Engineer: The target is the HTH-type transcriptional repressor YtrA from Spirochaetota, perhaps one domain of it. Target sequence: MQFNTLSPIYLQIAQYMHDLILNRVWNDGERIPSVRDMAMELEVNPNTVIRTYALLQDEGTLENQRGIGYFTAKDARSLVLKQRRERFFKKEVPALLSTMETLGLTMEDLQKYAEHSRQEGDDHEDKSQEE
The binder is a 94-residue minibinder. Starting design: GLSAEEKAKEFEEVTGELENKKDDTIANIIQQYLDMLGLGAEEFKDYDFDKLSREELIDIAAFIMSVNGDDDDGIFSPEAAEKVKNKIKEIIAQ
Where does it sit?

Analyst: Mostly on target helices. Ile50, Ala54, Val35 and Pro46 offer nonpolar surface, Arg51, Arg36 and Arg66 are positive, and Asp58 is negative. The binder's helix 2 supplies most contacts: Thr25 and Ile29 reach Ala54, Tyr33 reaches Asn47 and Met36 reaches Pro46. From helix 1, Glu17 forms a salt bridge with the target's Arg51. Every structure here is modelled, and every verdict on binding comes from a computed interface score, not a measurement.

Engineer: Take T25K. Thr25, in helix 2, lies against the target's Ala54, Gln57 and Asp58 and hydrogen-bonds to Asp58. Does T25K favour binding or disfavour it?

Analyst: Disfavours it, by a large predicted margin, so the starting design remains the working design. The model finds no trustworthy placement for Lys25. Its charge should suit Asp58, so its greater size is the likelier problem.

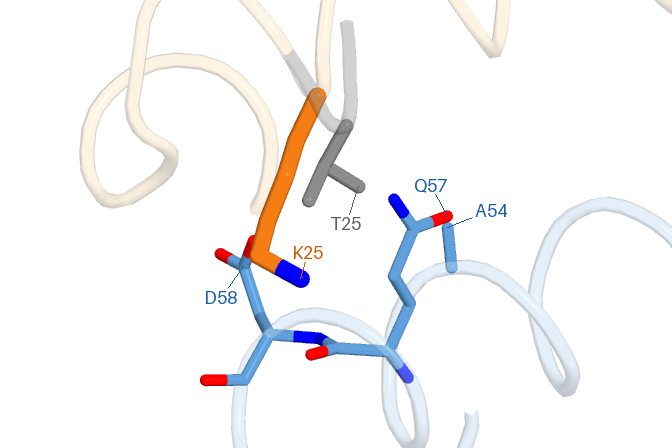
T25K, with the old side chain gray, the new one orange and the target's Ala54, Gln57 and Asp58 blue, laid onto the earlier design's pose. In every panel, a dashed line is a polar contact in that particular model; the description keeps to bonds found in a majority of the models.

Engineer: Next, K21Y. Lys21 is in the loop before helix 2, touching the target's Ala54 and Asp58. In which direction does the substitution shift affinity?

Analyst: Upward; predicted affinity rises, and K21Y joins the working design. Tyr21 keeps both contacts and adds the target's Leu55, while Asp24 loses a hydrogen bond to Gln57 and Thr25 its contact there. The aromatic ring probably covers more nonpolar surface than lysine did.

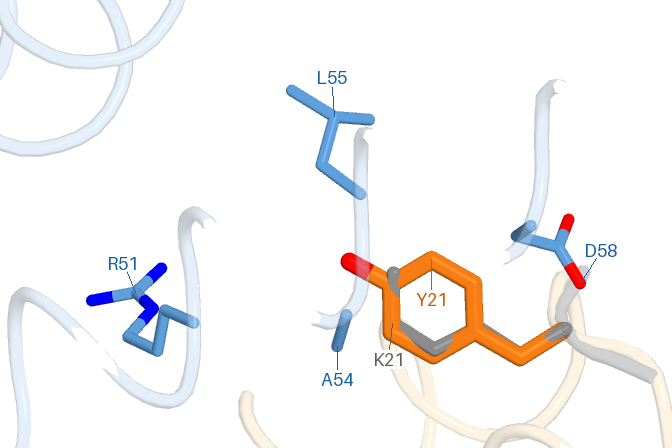
K21Y beside the target's Arg51, Ala54, Leu55 and Asp58.

Engineer: D50E lengthens a loop acid that has only marginal contact with the target's Arg66. Should it go into the affinity-maturation round?

Analyst: Optional; predicted binding is about the same, and the working design keeps Asp50. Glu50 makes no lasting contact with the target. The charge is unchanged and little was at stake, which may be why nothing moves.

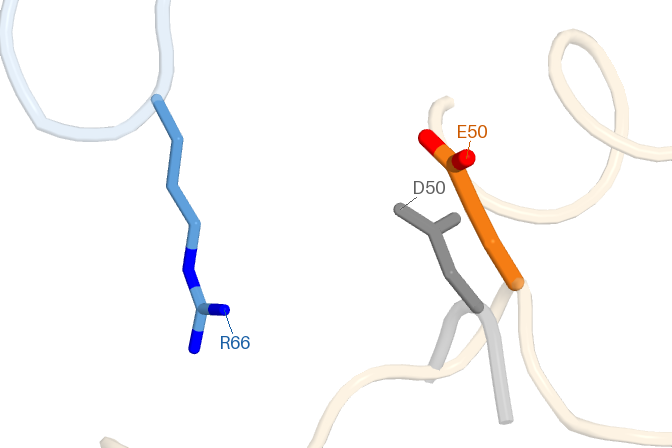
D50E near the target's Arg66.

Engineer: Now a pair in helix 2, Q32F + M36L. Gln32 lies against the target's Ile50 and Tyr70, and Met36 against Pro46. Does the pair favour binding?

Analyst: It disfavours binding, and the predicted loss is large. The working design stands. No reliable interface emerges, so neither substitution can be blamed alone. Phenylalanine's bulk at position 32 is one plausible cause.

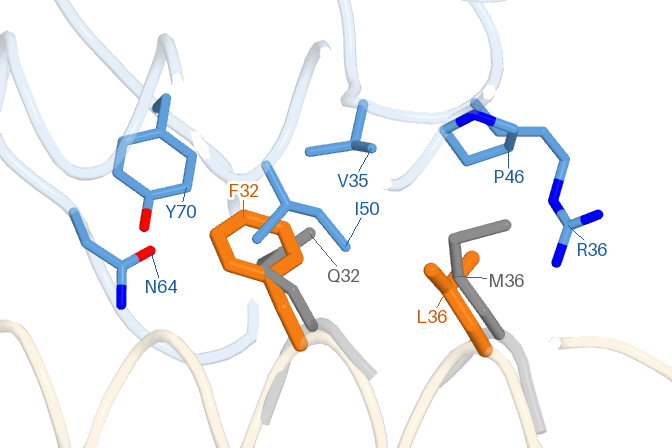
Q32F and M36L beside the target's Val35, Arg36, Pro46, Ile50, Asn64 and Tyr70.

Engineer: N28G + G40L + I58L. Asn28, in helix 2, hydrogen-bonds to the target's Gln57 and touches Asn64. Gly40, in a loop, and Ile58, in helix 3, have no steady target contact. Which way does affinity go?

Analyst: Upward, according to the prediction, and all three substitutions are carried forward. Gly28 only grazes the target's Asn64 and Tyr70, and Leu40 and Leu58 touch nothing there. Elsewhere, Glu13 gains a salt bridge with the target's Arg51, Val14 now rests against Arg51, and Tyr47's backbone hydrogen-bonds to Arg66. Those gains may outweigh the loss at 28, but the three substitutions cannot be separated.

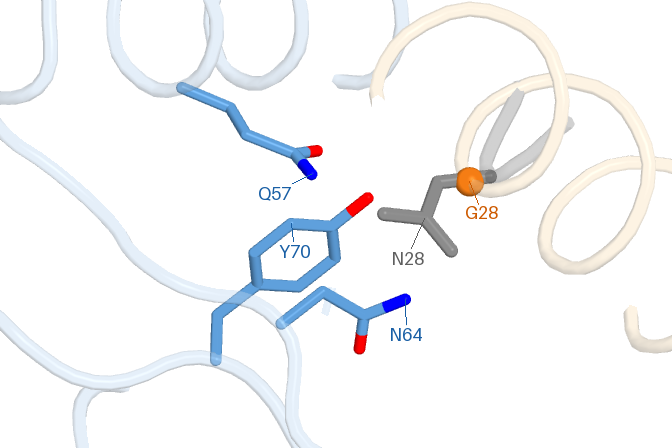
N28G beside the target's Gln57, Asn64 and Tyr70.

Engineer: E13S + E17K, both in helix 1. Glu13 and Glu17 each form a salt bridge with the target's Arg51, and Glu17 also hydrogen-bonds to Tyr10. Should the pair go into the maturation round?

Analyst: No; it is predicted to undermine binding severely, so both glutamates stay. Ser13 just brushes Arg51 and Lys17 has no steady contact. New contacts to Asp58 and Arg66 elsewhere don't compensate. Removing two negative charges, and adding a positive one, near an arginine is the likely fault.

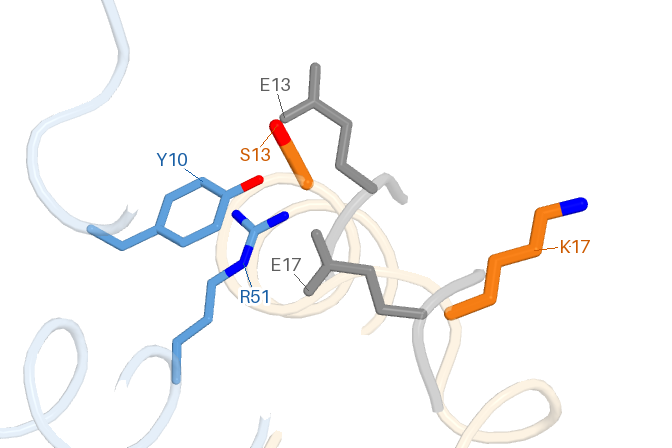
E17K and E13S beside the target's Tyr10 and Arg51.

Engineer: A gentler pair, E17D + Q32A. Glu17 has the contacts just described; Gln32 now touches the target's Val35, Ile50 and Tyr70. Favourable or not?

Analyst: Neither, it seems; predicted binding is about the same, and the working design is unchanged. Asp17 keeps the salt bridge with Arg51 but loses Tyr10, and Ala32 keeps only Ile50. Retaining the acid's charge may help explain the tolerance, though two substitutions could also offset each other.

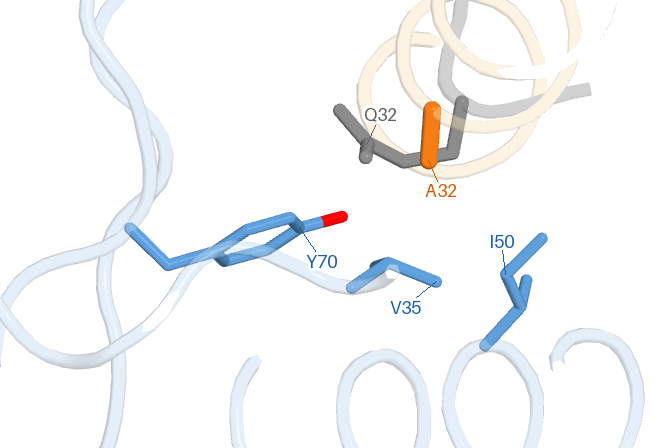
Q32A beside the target's Val35, Ile50 and Tyr70.

Engineer: N68A, in helix 3. Asn68 has only a slight contact with the target's Asn47. Predict the direction.

Analyst: Neither direction; affinity is expected to hold about level, and Asn68 stays in the working design. Ala68 has the same slight contact. Backbone hydrogen bonds appear from Met36 to the target's Arg36 and from Phe44 to Arg66, without a clear benefit. Position 68 probably sits too far out to matter much.

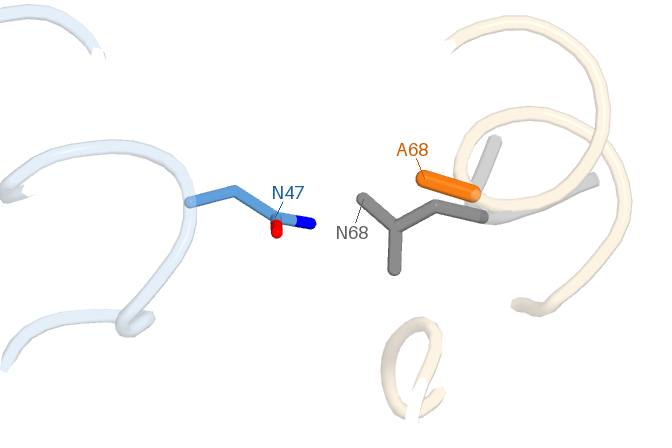
N68A near the target's Asn47.

Engineer: E17M + Y33R. Glu17 still holds the target's Arg51 and Tyr10. Tyr33, in helix 2, hydrogen-bonds to Asn47 and lies against Asn47 and Ile50. Is this one for the maturation round?

Analyst: No; the predicted loss of binding is large, and the working design stays put. The model cannot place the pair with confidence. Met17 gives up the charge facing Arg51, while Arg33 replaces an aromatic ring with a charged chain; either could be responsible.

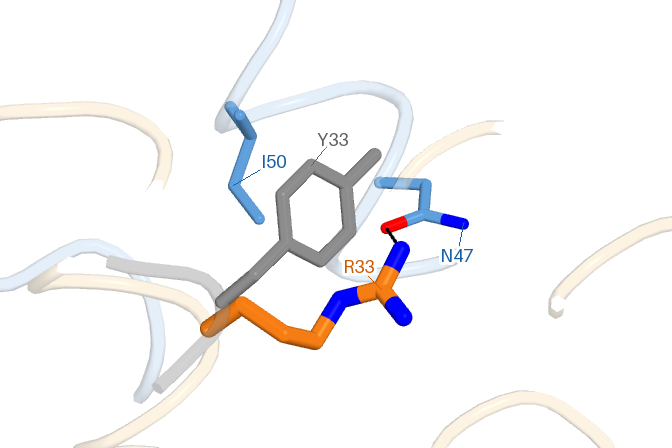
Y33R beside the target's Asn47 and Ile50.

Engineer: E13Q + D24W. Glu13 forms its salt bridge with the target's Arg51, and Asp24, at the start of helix 2, makes slight contact with Gln57. Does this favour binding?

Analyst: No, it disfavours it strongly in the prediction, and neither substitution is kept. There is no dependable interface to read. Glutamine lacks glutamate's charge and tryptophan is far bulkier than aspartate, so both are suspects.

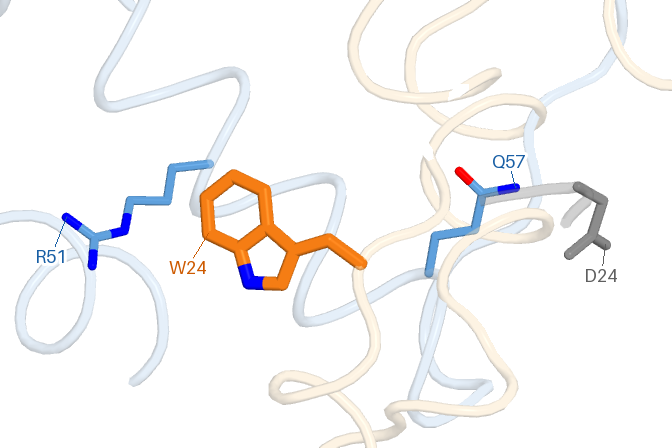
D24W beside the target's Arg51 and Gln57, laid onto the earlier design's pose.

Engineer: E13K + Y21L. Glu13 is the same Arg51 partner, and Tyr21 covers the target's Ala54, Leu55 and Asp58. Which way does affinity shift?

Analyst: Sharply downward, by the prediction, so the working design keeps Glu13 and Tyr21. Again no credible pose results. Lys13 would put positive charge near Arg51, a likely contributor, but the loss of the tyrosine ring cannot be excluded.

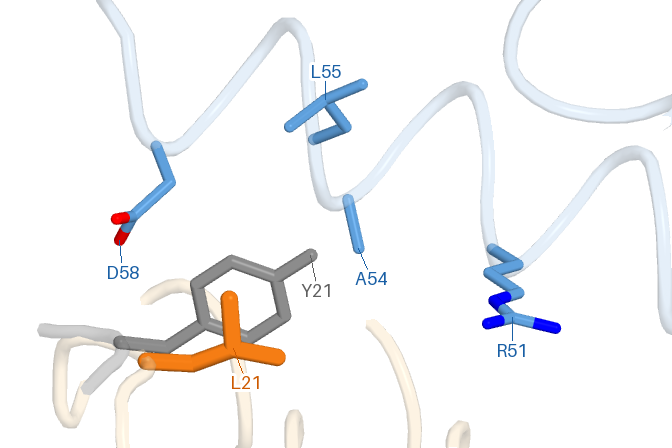
Y21L beside the target's Arg51, Ala54, Leu55 and Asp58.

Engineer: E10D + T25F. Glu10, in helix 1, also forms a salt bridge with the target's Arg51. Thr25 touches Ala54 and Asp58, with a hydrogen bond to Asp58. Should they go into the round?

Analyst: No; they seem to undermine binding badly in the model, and the working design is unchanged. The pose is unreliable. E10D preserves the charge, so the bulky, nonpolar Phe25 is the likelier culprit, though the pair doesn't prove it.

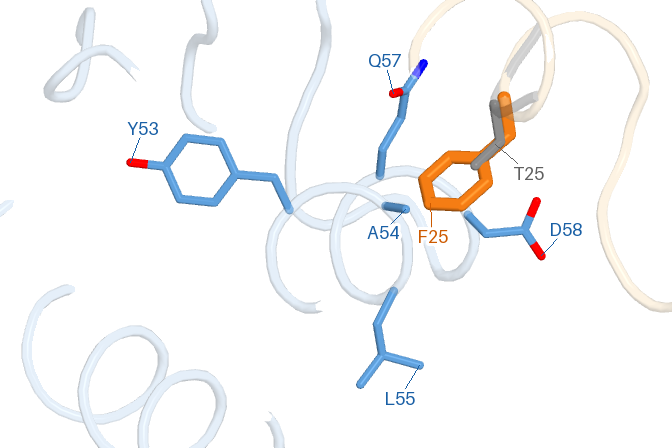
T25F beside the target's Tyr53, Ala54, Leu55, Gln57 and Asp58, laid onto the earlier design's pose.

Engineer: E17W, by itself. Glu17 pairs with the target's Arg51 and hydrogen-bonds to Tyr10. Favourable or unfavourable?

Analyst: Unfavourable; predicted binding is plainly worse, though not a collapse, and Glu17 stays. Trp17 lies against the target's Arg51 and Ala54, but Glu13 loses its salt bridge with Arg51 and Val14 its contact. The large ring probably cannot replace the missing negative charge.

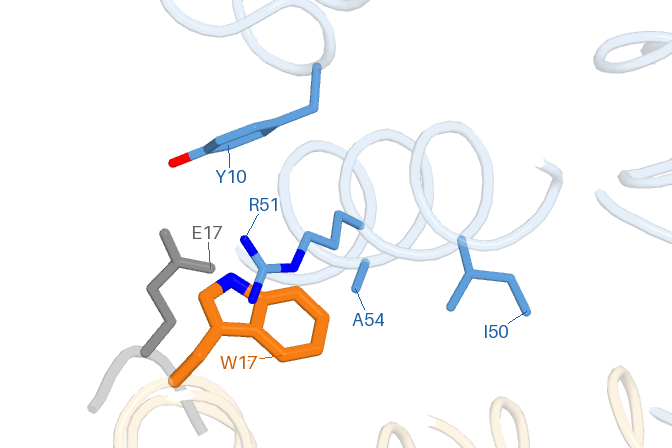
E17W beside the target's Tyr10, Ile50, Arg51 and Ala54.

Engineer: Q31E + D72E. Gln31, in helix 2, has slight contact with the target's Asn64 and Arg66. Asp72, in a loop, grazes Asn45. In which direction does affinity move?

Analyst: Upward; the model expects tighter binding, and both substitutions enter the working design. Glu31 hydrogen-bonds to the target's Asn64 and to the backbone of Gly67, and lies against Arg66. Glu72 has no steady contact. Asp50 also gains a salt bridge with Arg66, and Asp24 a hydrogen bond to Gln57. Negative charge near Arg66 is a plausible reason, though the pair was not split.

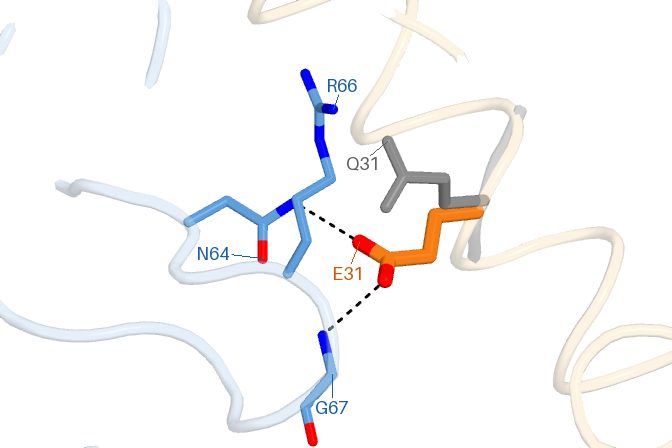
Q31E beside the target's Asn64, Arg66 and Gly67.

Engineer: Q32R + F76I. Gln32 touches the target's Val35, Ile50 and Tyr70; Phe76, in a loop, touches Pro46. Is the pair worth taking into maturation?

Analyst: No; predicted binding falls heavily, and the working design holds. Arg32 keeps all three contacts, but Ile76 loses Pro46. Asp35 also loses its salt bridge with the target's Arg36, and Ile29 its contact with Ile50. Added positive charge near Arg36 may contribute, but the contacts don't settle which substitution does the harm.

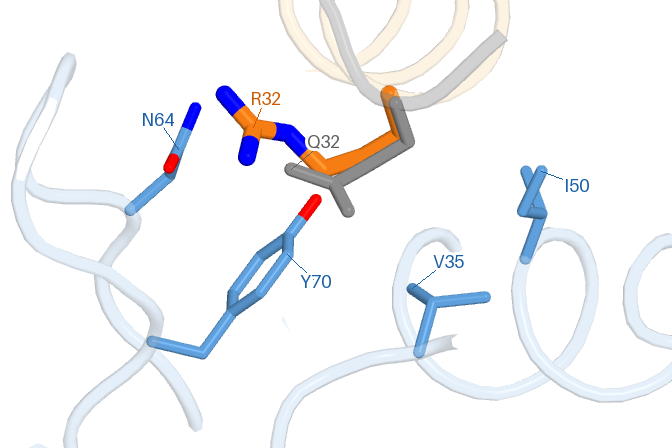
Q32R beside the target's Val35, Ile50, Asn64 and Tyr70.

Engineer: V14Q + K22Y + E31W. Val14 lies against the target's Arg51, Lys22's backbone hydrogen-bonds to Asp58, and Glu31 holds Asn64, Arg66 and Gly67. Does the trio favour binding?

Analyst: It disfavours binding, with a large predicted drop, and none of the three is kept. The model offers no reliable contacts. Trp31 lacks the acid's charge near Arg66, a possible cause among three.

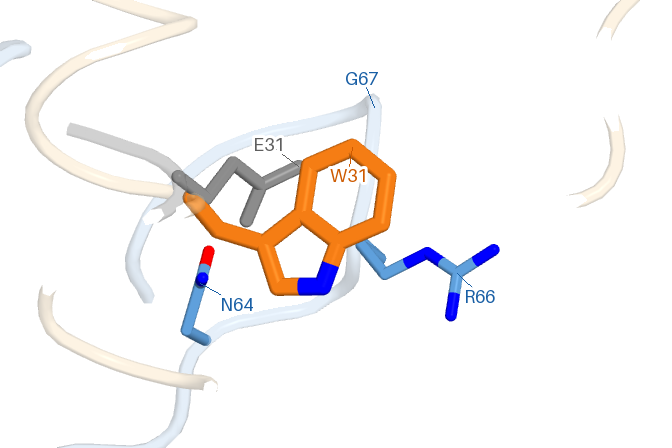
E31W beside the target's Asn64, Arg66 and Gly67.

Engineer: Y21F + D35S + F76K. Tyr21 covers the target's Ala54, Leu55 and Asp58, Asp35 in helix 2 forms a salt bridge with Arg36, and Phe76 touches Pro46. Which direction?

Analyst: Downward, and far, by the prediction; the working design is untouched. Phe21 keeps all of Tyr21's contacts. Ser35 scarcely meets Arg36, and Lys76 makes no steady contact. The lost acid at 35 and lost aromatic at 76 look likelier causes than Y21F, but that remains an inference.

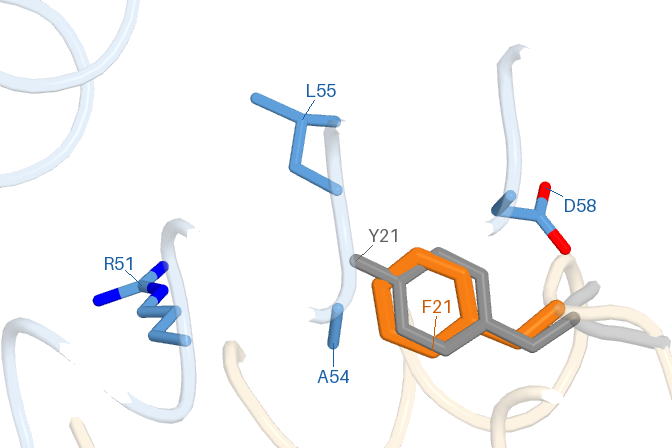
Y21F beside the target's Arg51, Ala54, Leu55 and Asp58.

Engineer: L37Y + E56Q. Leu37, at the end of helix 2, and Glu56, in helix 3, have no steady contact with the target. Should they go into the round?

Analyst: Yes; the pair seems to boost predicted binding, and both substitutions are carried forward. Yet neither new residue touches the target steadily, and Tyr33 loses its hydrogen bond to Asn47. The contacts don't explain the gain; an effect on the binder's own fold is possible but unproven.

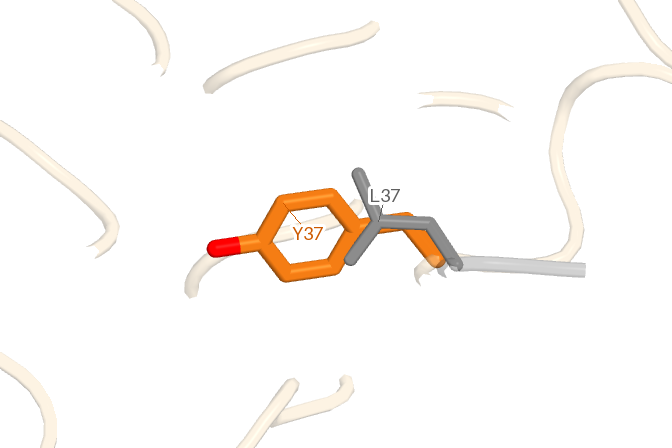
L37Y, with no target residue close enough to be drawn.

Engineer: K22F + E31K + Q32R. Lys22 hydrogen-bonds to the target's Asp58 through both backbone and side chain. Glu31 holds Asn64, Arg66 and Gly67, and Gln32 touches Val35, Ile50 and Tyr70. Favourable?

Analyst: Unfavourable, with a large predicted loss; the working design remains as it was. No trustworthy pose forms. Lys31 and Arg32 add positive charge to a region near Arg36 and Arg66, which may be the trouble, but K22F could contribute too.

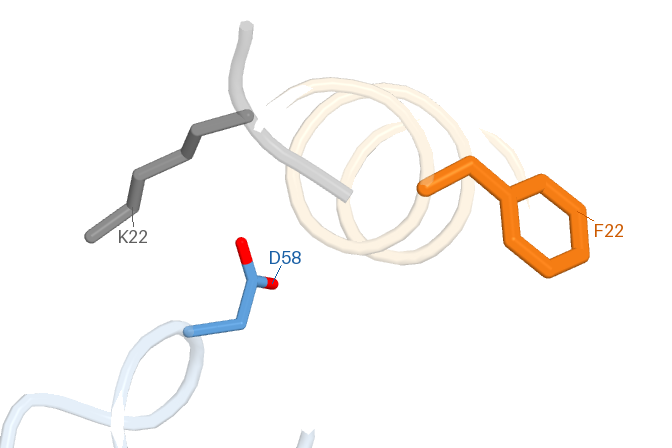
K22F beside the target's Asp58, laid onto the earlier design's pose.

Engineer: Which design comes out best overall?

Analyst: The one carrying K21Y, N28G, G40L, I58L, Q31E, D72E, L37Y and E56Q. It is predicted to bind far better than the starting design, with a confidently modelled interface. Final sequence: GLSAEEKAKEFEEVTGELENYKDDTIAGIIEQYLDMYGLLAEEFKDYDFDKLSREQLLDIAAFIMSVNGDDEDGIFSPEAAEKVKNKIKEIIAQ

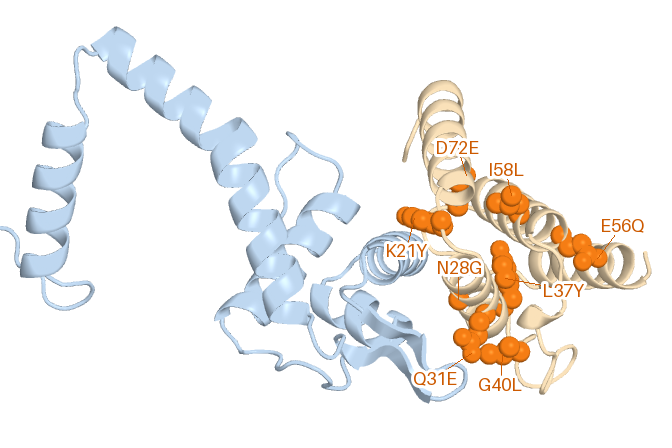
The whole final complex, with the target pale blue, the binder pale orange and the side chains that differ from the start as orange spheres.

Engineer: So what does this target want from a binder?

Analyst: First, the predictions favour acids facing the target's Arg51. Glu10, Glu13 and Glu17 all pair with it in the best design. E17W alone is worse, and E17D is tolerated alongside Q32A. At 13, serine, glutamine and lysine appear only in failing combinations.

Around Asp58 and Ala54, they favour tyrosine at 21, a gain over lysine on its own, and a small, polar threonine at 25. Lysine at 25 fails alone, and phenylalanine fails in a pair. Lys22 fits Asp58, while aromatic replacements there occur only in failing groups.

Near Arg66, the best design uses Glu31, Asp24 and Asp50. Tryptophan or lysine at 31 is best avoided, with the caution that each came with other substitutions. Asp35 serves Arg36 in the same way.

For the nonpolar patch, keep Ile29 and Tyr33 against Ile50, and Met36 and Phe76 against Pro46. At 32, glutamine suits, and alanine passes beside E17D; phenylalanine and arginine appear only in groups that fail.

Positions 50 and 68 look forgiving to the single substitutions tried. Finally, don't judge by contacts alone: L37Y + E56Q improves the prediction without touching the target, and Q32R + F76I fails even though Arg32 keeps its contacts.